# Reshaping a minibinder for a nucleotidyltransferase domain-containing protein

The target is a nucleotidyltransferase domain-containing protein from Actinomycetota.

Target sequence: MTTPADAVARRLRERDELIRQVRRWSNGLDAALKVRDVVVFGSVARGDFHAASDVDVLVVALCLPDHPHERLAALGDYPARVEPVVWTAAEYAAQLARSNPIALEVQHDGVWLLGEPPLGNRG

Starting binder, 94 residues: MPTLQEKLLELAKKINNAKDFFEVLPEMYKVLIDYLKKGLPTYLKVQVFFAFLEIIFDVIAKDPNLTPEEREELEKKRKESREFRDKVLALFEQ

Predicted starting complex, target first:
Amino acid sequence: MTTPADAVARRLRERDELIRQVRRWSNGLDAALKVRDVVVFGSVARGDFHAASDVDVLVVALCLPDHPHERLAALGDYPARVEPVVWTAAEYAAQLARSNPIALEVQHDGVWLLGEPPLGNRG
Amino acid sequence: MPTLQEKLLELAKKINNAKDFFEVLPEMYKVLIDYLKKGLPTYLKVQVFFAFLEIIFDVIAKDPNLTPEEREELEKKRKESREFRDKVLALFEQ
């Protein structure tokens, strides 16, 4: 029987590994995009994910194509489990002001791999 | 000073069955309350604390030796845990 301590420890290791995979990928993002923020959010950030869960990632960049599917292509190859959301800095500010659910999740649940939360959510 | 998650894991090592969990759970809450009084955890760290508690509830719920009485008590404590989580998280809203 799996013990409670073993289950908690395994979840922590799995979360850390998924976050490390995103960090490694984000370090290789095209410099021309001028990426400002990379934030893991959603169930992986919270620790309540399942083995098949996607890794939700917000990428905020200054130099993005206008069309959404061109933005995903601009990220290049990303890990198979990563589900990116790609916004300009202006779009992120607007979505936060409009209480967009993704923006709120990033603010509350975000693990900031690059950049800092706009409201000082640290710790 | 150990993190909130390190303290939770340390306490989780004392749990092998429902009886252990019912005895340890108040101590886990006391640790969270003590850390909150010191201003130490962020919103996310509180969410992770309760996510780890849910893991423990799930493991104990799957114990084949769990009696019907223990299952009823476990579900009561799980509901209380979720209510407490909601109250604690509300403290972080301006």
């Amino acid at each position: 029987m799996t013990t409670p301590a073993d289950a908690v420890a395994r979840r922590l290791r799995e979360r850390d590994e998924l976050i490390r995979q995103v960090r490694r990928w984000s370090n290789g993002l095209d410099a021309a995009l001028k990426v400002r923020d990379v934030v893991v959010f959603g169930s992986v950030a919270r620790g309540d994910f399942h083995a098949a869960s996607d890794v939700d990632v917000l990428v905020v960049a200054l130099c993005l194509p206008d069309h959404p599917h061109e933005r995903l292509a601009a990220l290049g190859d990303y890990p198979a489990r990563v589900e990116p959301v790609v916004w300009t800095a202006a779009e992120y500010a607007a979505q936060l002001a409009r209480s967009n659910p993704i923006a709120l999740e990033v603010q509350h649940d975000g693990v900031w791999l690059l950049g800092e939360p706009p409201l000082g959510n640290r710790g | 000073m150990p993190t909130l998650q390190e303290k939770l894991l340390e306490l989780a090592k004392k749990i092998n069955n429902a009886k252990d969990f019912f005895e340890v759970l108040p101590e886990m809450y006391k640790v969270l309350i003590d850390y909150l009084k010191k201003g130490l955890p962020t919103y996310l760290k509180v969410q992770v604390f309760f996510a780890f508690l849910e893991i423990i509830f799930d493991v104990i719920a799957k114990d084949p030796n769990l009696t019907p009485e223990e299952r009823e008590e476990l579900e009561k404590k799980r509901k209380e845990s979720r209510e407490f989580r909601d109250k604690v998280l509300a403290l972080f809203e301006q």

Every structure and binding outcome here is a computer prediction, and none has been measured in the laboratory.

## The binder's third helix and its surroundings

The first mutant changes binder I to M at position 60. Compared with the starting binder, our initial working design, it is predicted to bind much more weakly. I60 lies in the third helix and rests against target P4, whereas the mutant has no reliable placement on the target. Methionine is also nonpolar, but it is longer and more flexible, so the shape of the side chain may matter here. The substitution is dropped.

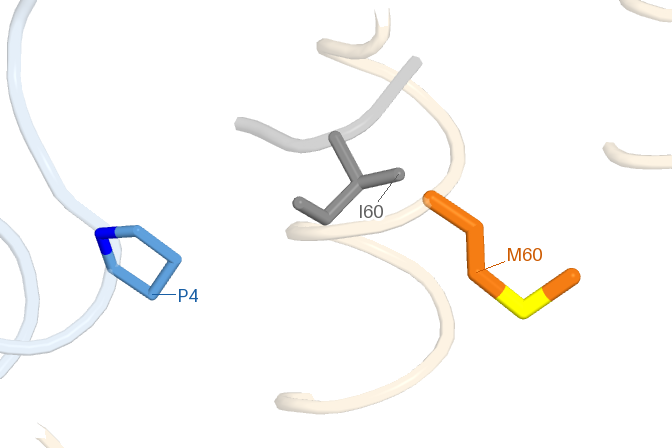
I to M at position 60 near target P4, overlaid on the earlier pose, with the old side chain gray, the new one orange and target residues blue. Each close-up shows one of several predicted models, with close polar atoms joined by dashes; the discussion ignores those that don't recur across predictions.

The next mutant combines I to L at position 15, L to V at position 44 and I to L at position 60. Relative to the working design, these greatly weaken the predicted association. Binder I15, in a loop, and I60 both touch target P4, while L44 in the third helix meets target D109. The mutant yields no trustworthy complex. Even conservative swaps alter branching and reach, but we cannot tell which one matters, and none is kept.

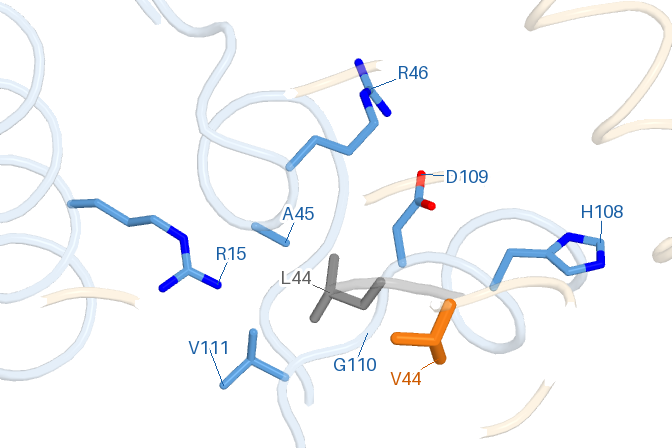
L to V at position 44, overlaid on the earlier pose, near target R46, H108 and D109.

Now take L to M at position 9, A to G at position 51 and I to G at position 55. Together they are predicted to be highly detrimental to binding. In the working design, L9 of the first helix covers target A5, V8 and A9. On the third helix, A51 meets target D48, and I55 lies against target A7 and R11. The mutant's position is unresolved. Glycines remove packing surface and tend to destabilize helices, a plausible cause, although the methionine may contribute. The set is discarded.

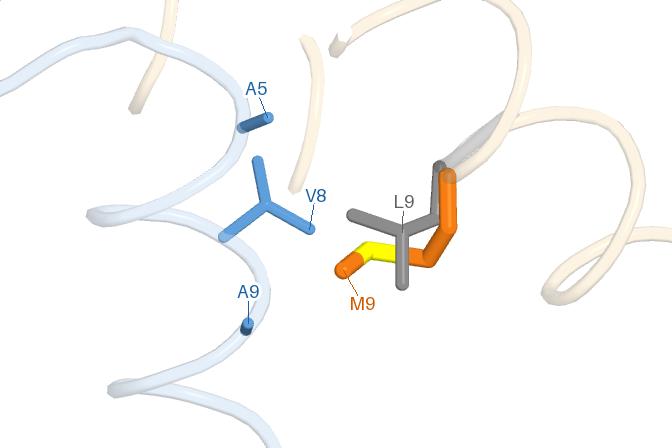
L to M at position 9, overlaid on the earlier pose, beside target A5, V8 and A9.

When you change I to F at position 55, predicted affinity falls steeply. Isoleucine fits against target A7 and R11, but with phenylalanine no dependable binding arrangement emerges. The rigid ring may be too bulky for this spot, and I55 stays.

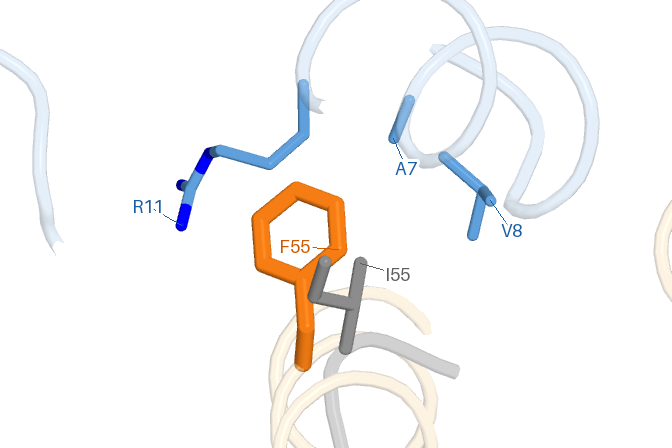
I to F at position 55, with target A7, V8 and R11.

With F to Q at position 52, the mutant and the working design are expected to bind about equally. F52, in the third helix, spans target V8, R11 and L12, while glutamine reaches only V8. Binder K13 also loses touch with target A5. The ring appears to contribute less than its contacts suggest, but with no gain, the working design is unchanged.

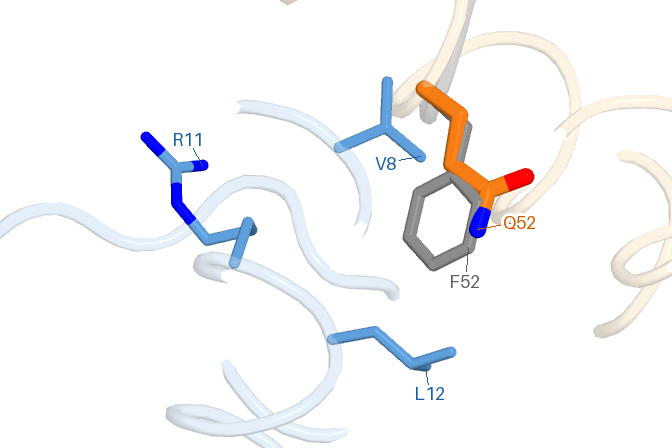
F to Q at position 52, facing target V8, R11 and L12.

## The two ends of the binding face

The next mutant carries T to S at position 42, Y to H at position 43 and P to E at position 68. These sharply weaken the modelled association. Binder T42, in a loop, touches target G123, and Y43 in the third helix leans on target H108. P68, in the fourth helix, has no lasting target contact. The mutant cannot be placed with confidence, so contacts do not reveal which substitution is responsible. All are set aside.

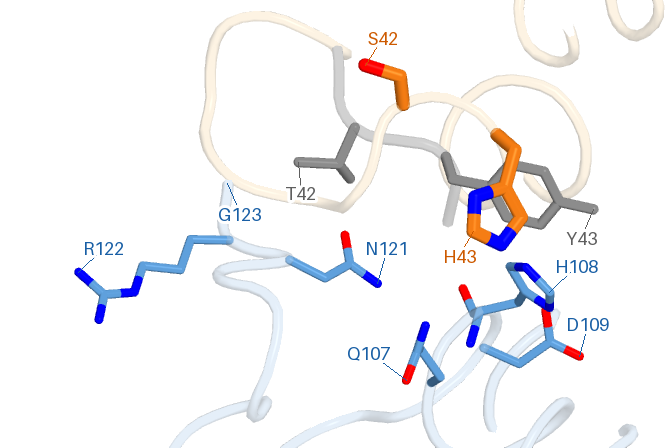
Y to H at position 43 and T to S at position 42, overlaid on the earlier pose, near target H108, D109 and G123.

Applied to the working design, F to S at position 52 is predicted to be beneficial for binding. Like glutamine, serine keeps the contact with target V8 and gives up R11 and L12. Elsewhere, binder E93 gains a hydrogen bond to target H108, and binder L9 loses target A5. Since the larger glutamine made no difference, small size may help the partners settle together. This mutant becomes the working design.

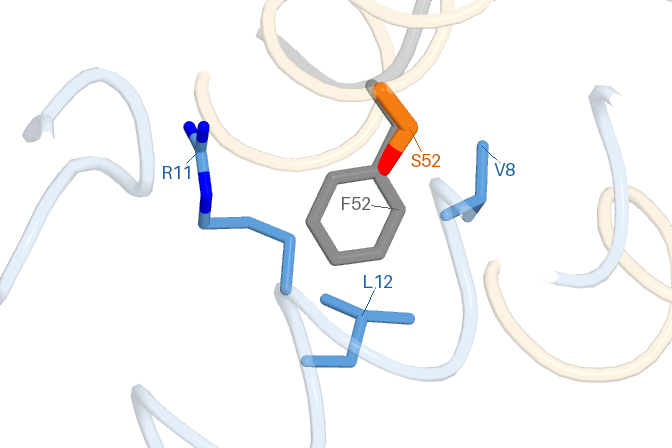
F to S at position 52, facing target V8, R11 and L12.

When you introduce L to F at position 9, A to Q at position 51 and E to V at position 93, computed affinity drops a long way. Binder position 9 trades target V8 and A9 for A5. Where A51 sat against target G47 and D48, glutamine hydrogen-bonds to target R15 and the backbone of A45 and R46. The loop residue V93 touches target Q107 and cannot make glutamate's hydrogen bond to H108.

The binder also shifts. Its Y43 and Q47 find target backbone partners, but L44 leaves target D109, and Q47 loses both its contact with R46 and its original hydrogen bond to D109. The new bonds apparently do not compensate for the displaced fit, and the mutant is rejected.

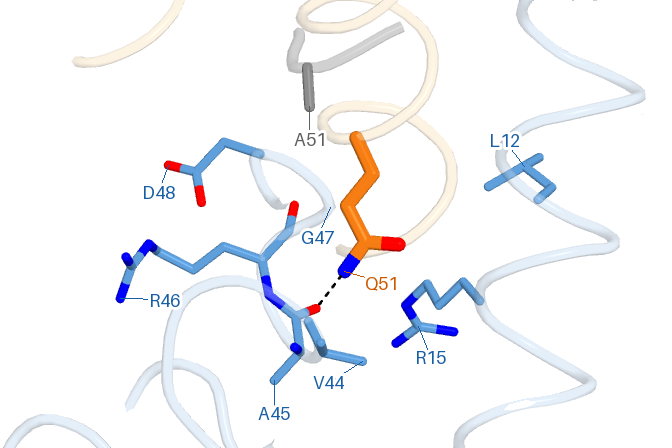
A to Q at position 51, among target R15, A45, R46, G47 and D48.

With L to Y at position 44, the mutant is predicted to bind more weakly than the working design. Leucine lies against target D109, while tyrosine only grazes target R15 and D16 in a shifted complex. Binder Y43 loses target H108, and Q47 loses R46. Some contacts form elsewhere, but binder E54 ends up near the similarly negative target D48. The larger ring probably cannot fit leucine's place, so L44 remains.

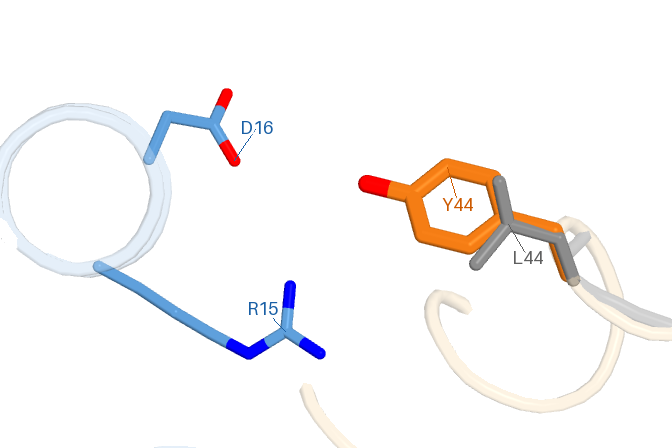
L to Y at position 44 near target R15 and D16, with the old binder overlaid on the new pose.

## Across the binder's first three helices

The next mutant has Q to I at position 5, L to F at position 8 and E to K at position 23. Relative to the working design, they strengthen the predicted association. In the first helix, position 5 still meets target L12, now with a nonpolar side chain suited to leucine. F8 sits against target V8, which L8 only brushed, though binder L9 loses target A9. Position 23, in the second helix, reverses charge without steadily touching the target. Better nonpolar packing is plausible, but no single substitution can be credited. All three enter the working design.

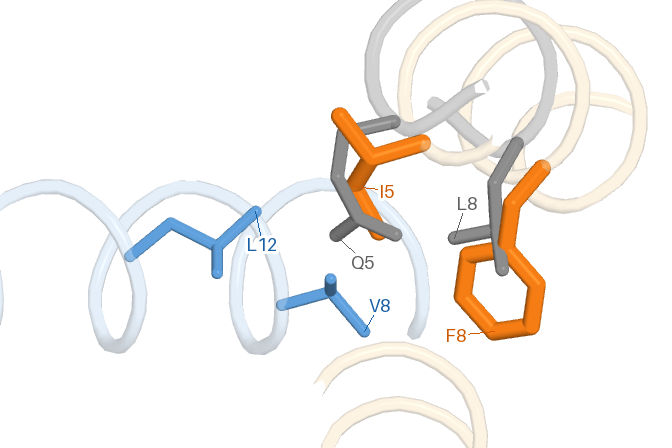
Q to I at position 5 and L to F at position 8, opposite target V8 and L12.

Together, L to G at position 9, Y to F at position 43 and L to Q at position 44 are predicted to be detrimental. Glycine gives up leucine's contact with target V8. F43 keeps tyrosine's contacts with target H108 and D109, while position 44 moves from target A45 and D109 to V111. Binder T42 gains target R122, but I5 loses L12. Removing the leucines looks a likelier cause than removing tyrosine's hydroxyl, though that is an inference. None is retained.

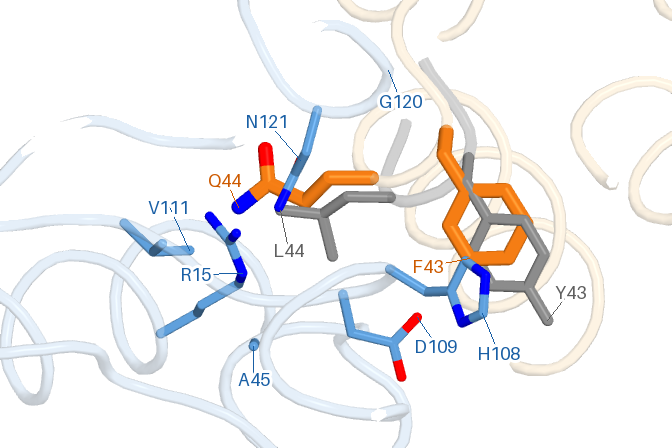
L to Q at position 44 and Y to F at position 43, near target A45, H108, D109 and V111.

When you change V to E at position 48, in the third helix, predicted affinity plunges. Valine lightly touches target L12, R15, A45 and R46. Those arginines might seem to invite an acid, yet glutamate lands near target D16, where like charges repel. The binder shifts, and its Y43, L44 and Q47 lose their contacts with target H108, D109 and R46, respectively. A new salt bridge from binder D58 to target R11 apparently cannot offset this. V48 stays.

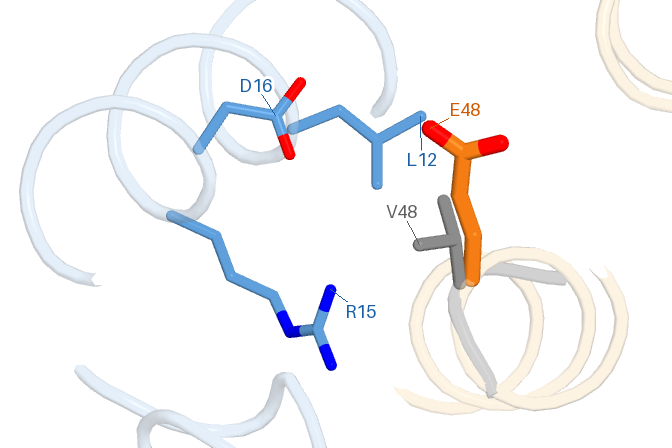
V to E at position 48 near target L12, R15 and D16, with the old binder overlaid on the new pose.

With K to E at position 38, the mutant is expected to bind about as well as the working design. Neither side chain makes steady contact with the target from this site in the second helix, which probably explains why reversing the charge matters little. K38 is kept.

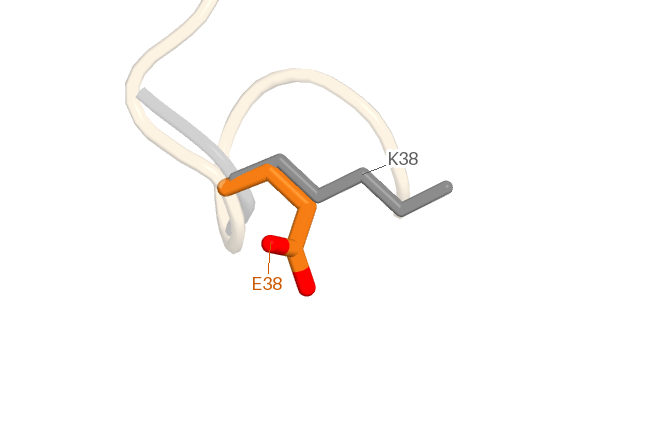
K to E at position 38, with no target residue near enough to draw.

The next mutant combines F to L at position 8, I to L at position 15 and Y to E at position 43. They leave the modelled association essentially unaltered. Binder L8 lets go of target V8, and I5 loses L12, while L15 preserves the contact with target P4. E43 gives up target D109 but touches and hydrogen-bonds to H108. Gains and losses may cancel, or each may be small. The working design stands.

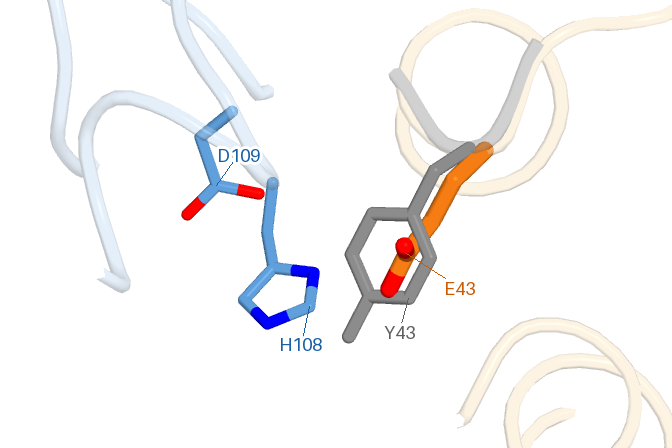
Y to E at position 43, beside target H108 and D109.

On its own, F to L at position 8 is predicted to be neutral for binding. Leucine only skims target V8, but contacts appear between binder L9 and target A9, T42 and R122, and I60 and P4. This reversal suggests that the earlier gain from positions 5, 8 and 23 does not depend on the ring. F8 remains, since leucine offers no advantage.

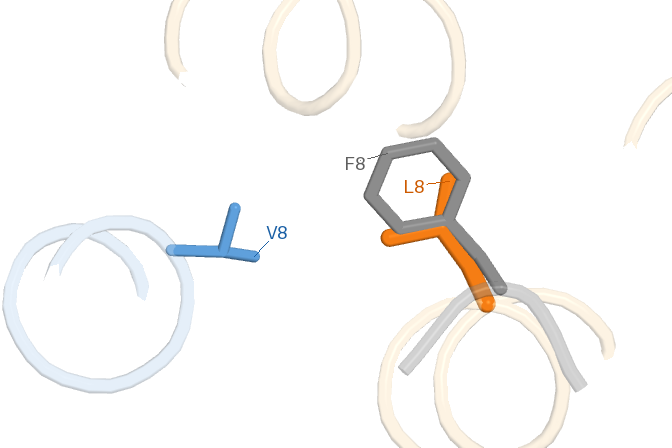
F to L at position 8, next to target V8.

## The patch around target H108 and D109

When you introduce T to N at position 42, Y to R at position 43 and Q to N at position 47, predicted affinity holds. Threonine's contact with target N121 gives way to a light touch on R122 and G123. R43 stays against target H108 and forms a salt bridge with D109. N47, in the third helix, preserves glutamine's contact with target R46 and hydrogen bond to D109. Binder L44 gains target V111, while I5 loses L12. The complementary charge brings no net benefit in this combination, which is not adopted.

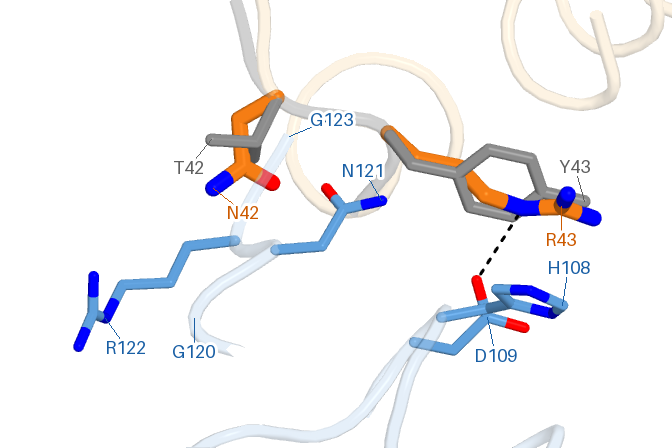
Y to R at position 43 and T to N at position 42, near target H108, D109, R122 and G123.

With Y to H at position 43 alone, the mutant is predicted to bind much more tightly than the working design. Tyrosine lies against target H108 and D109. Histidine keeps the H108 contact and hydrogen-bonds to D109, and the backbone of binder L44 gains a hydrogen bond to D109 too. The compact polar ring may let this end of the helix seat more precisely. The same substitution appeared in an earlier mutant that fared badly, so its companions there, or the different background, probably mattered. H43 joins the working design.

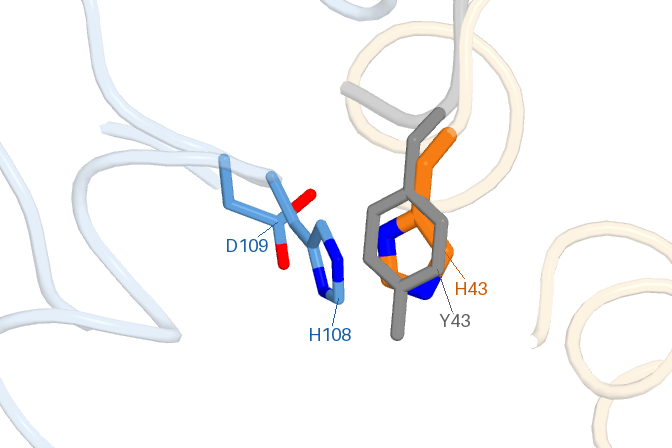
Y to H at position 43, beside target H108 and D109.

## The whole interface

That mutant is the best design overall, with a confidently modelled interface and far stronger predicted binding than the starting binder. It carries Q to I at position 5, L to F at position 8, E to K at position 23, Y to H at position 43 and F to S at position 52.

Final sequence: MPTLIEKFLELAKKINNAKDFFKVLPEMYKVLIDYLKKGLPTHLKVQVFFASLEIIFDVIAKDPNLTPEEREELEKKRKESREFRDKVLALFEQ

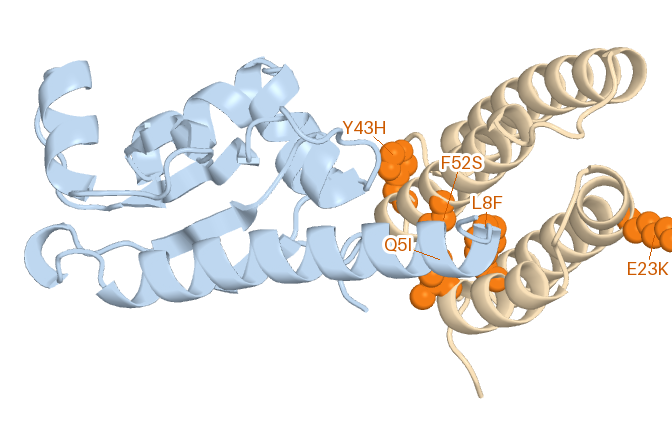
The final complex, with the target pale blue, the binder pale orange and side chains that differ from the start as orange spheres.

The predictions favor a binder that covers two regions. Against the target helix running from P4 to L12, they favor mostly nonpolar side chains, supplied by binder I5, F8, L9, A12, I15, I55, I56 and V59. Fit seems to count for more than bulk: isoleucine is preferred to phenylalanine at 55 and to methionine at 60, position 8 accepts leucine or phenylalanine, and position 52 does best with a small serine.

Around target R46, H108 and D109, the predictions favor well-placed hydrogen bonds. Binder H43, Q47 and the backbone of L44 converge on D109, with H43 also against H108 and Q47 against R46. Nearby, binder K45 bonds to the backbone of target G123, and A51 fits against target G47 and D48.

The predictions disfavor tyrosine at binder position 44 and glutamate at 48, near target D16, both of which displace the binder. With less certainty, because they come only in combinations, they also argue against glycine at 9, 51 or 55 and a long side chain at 51.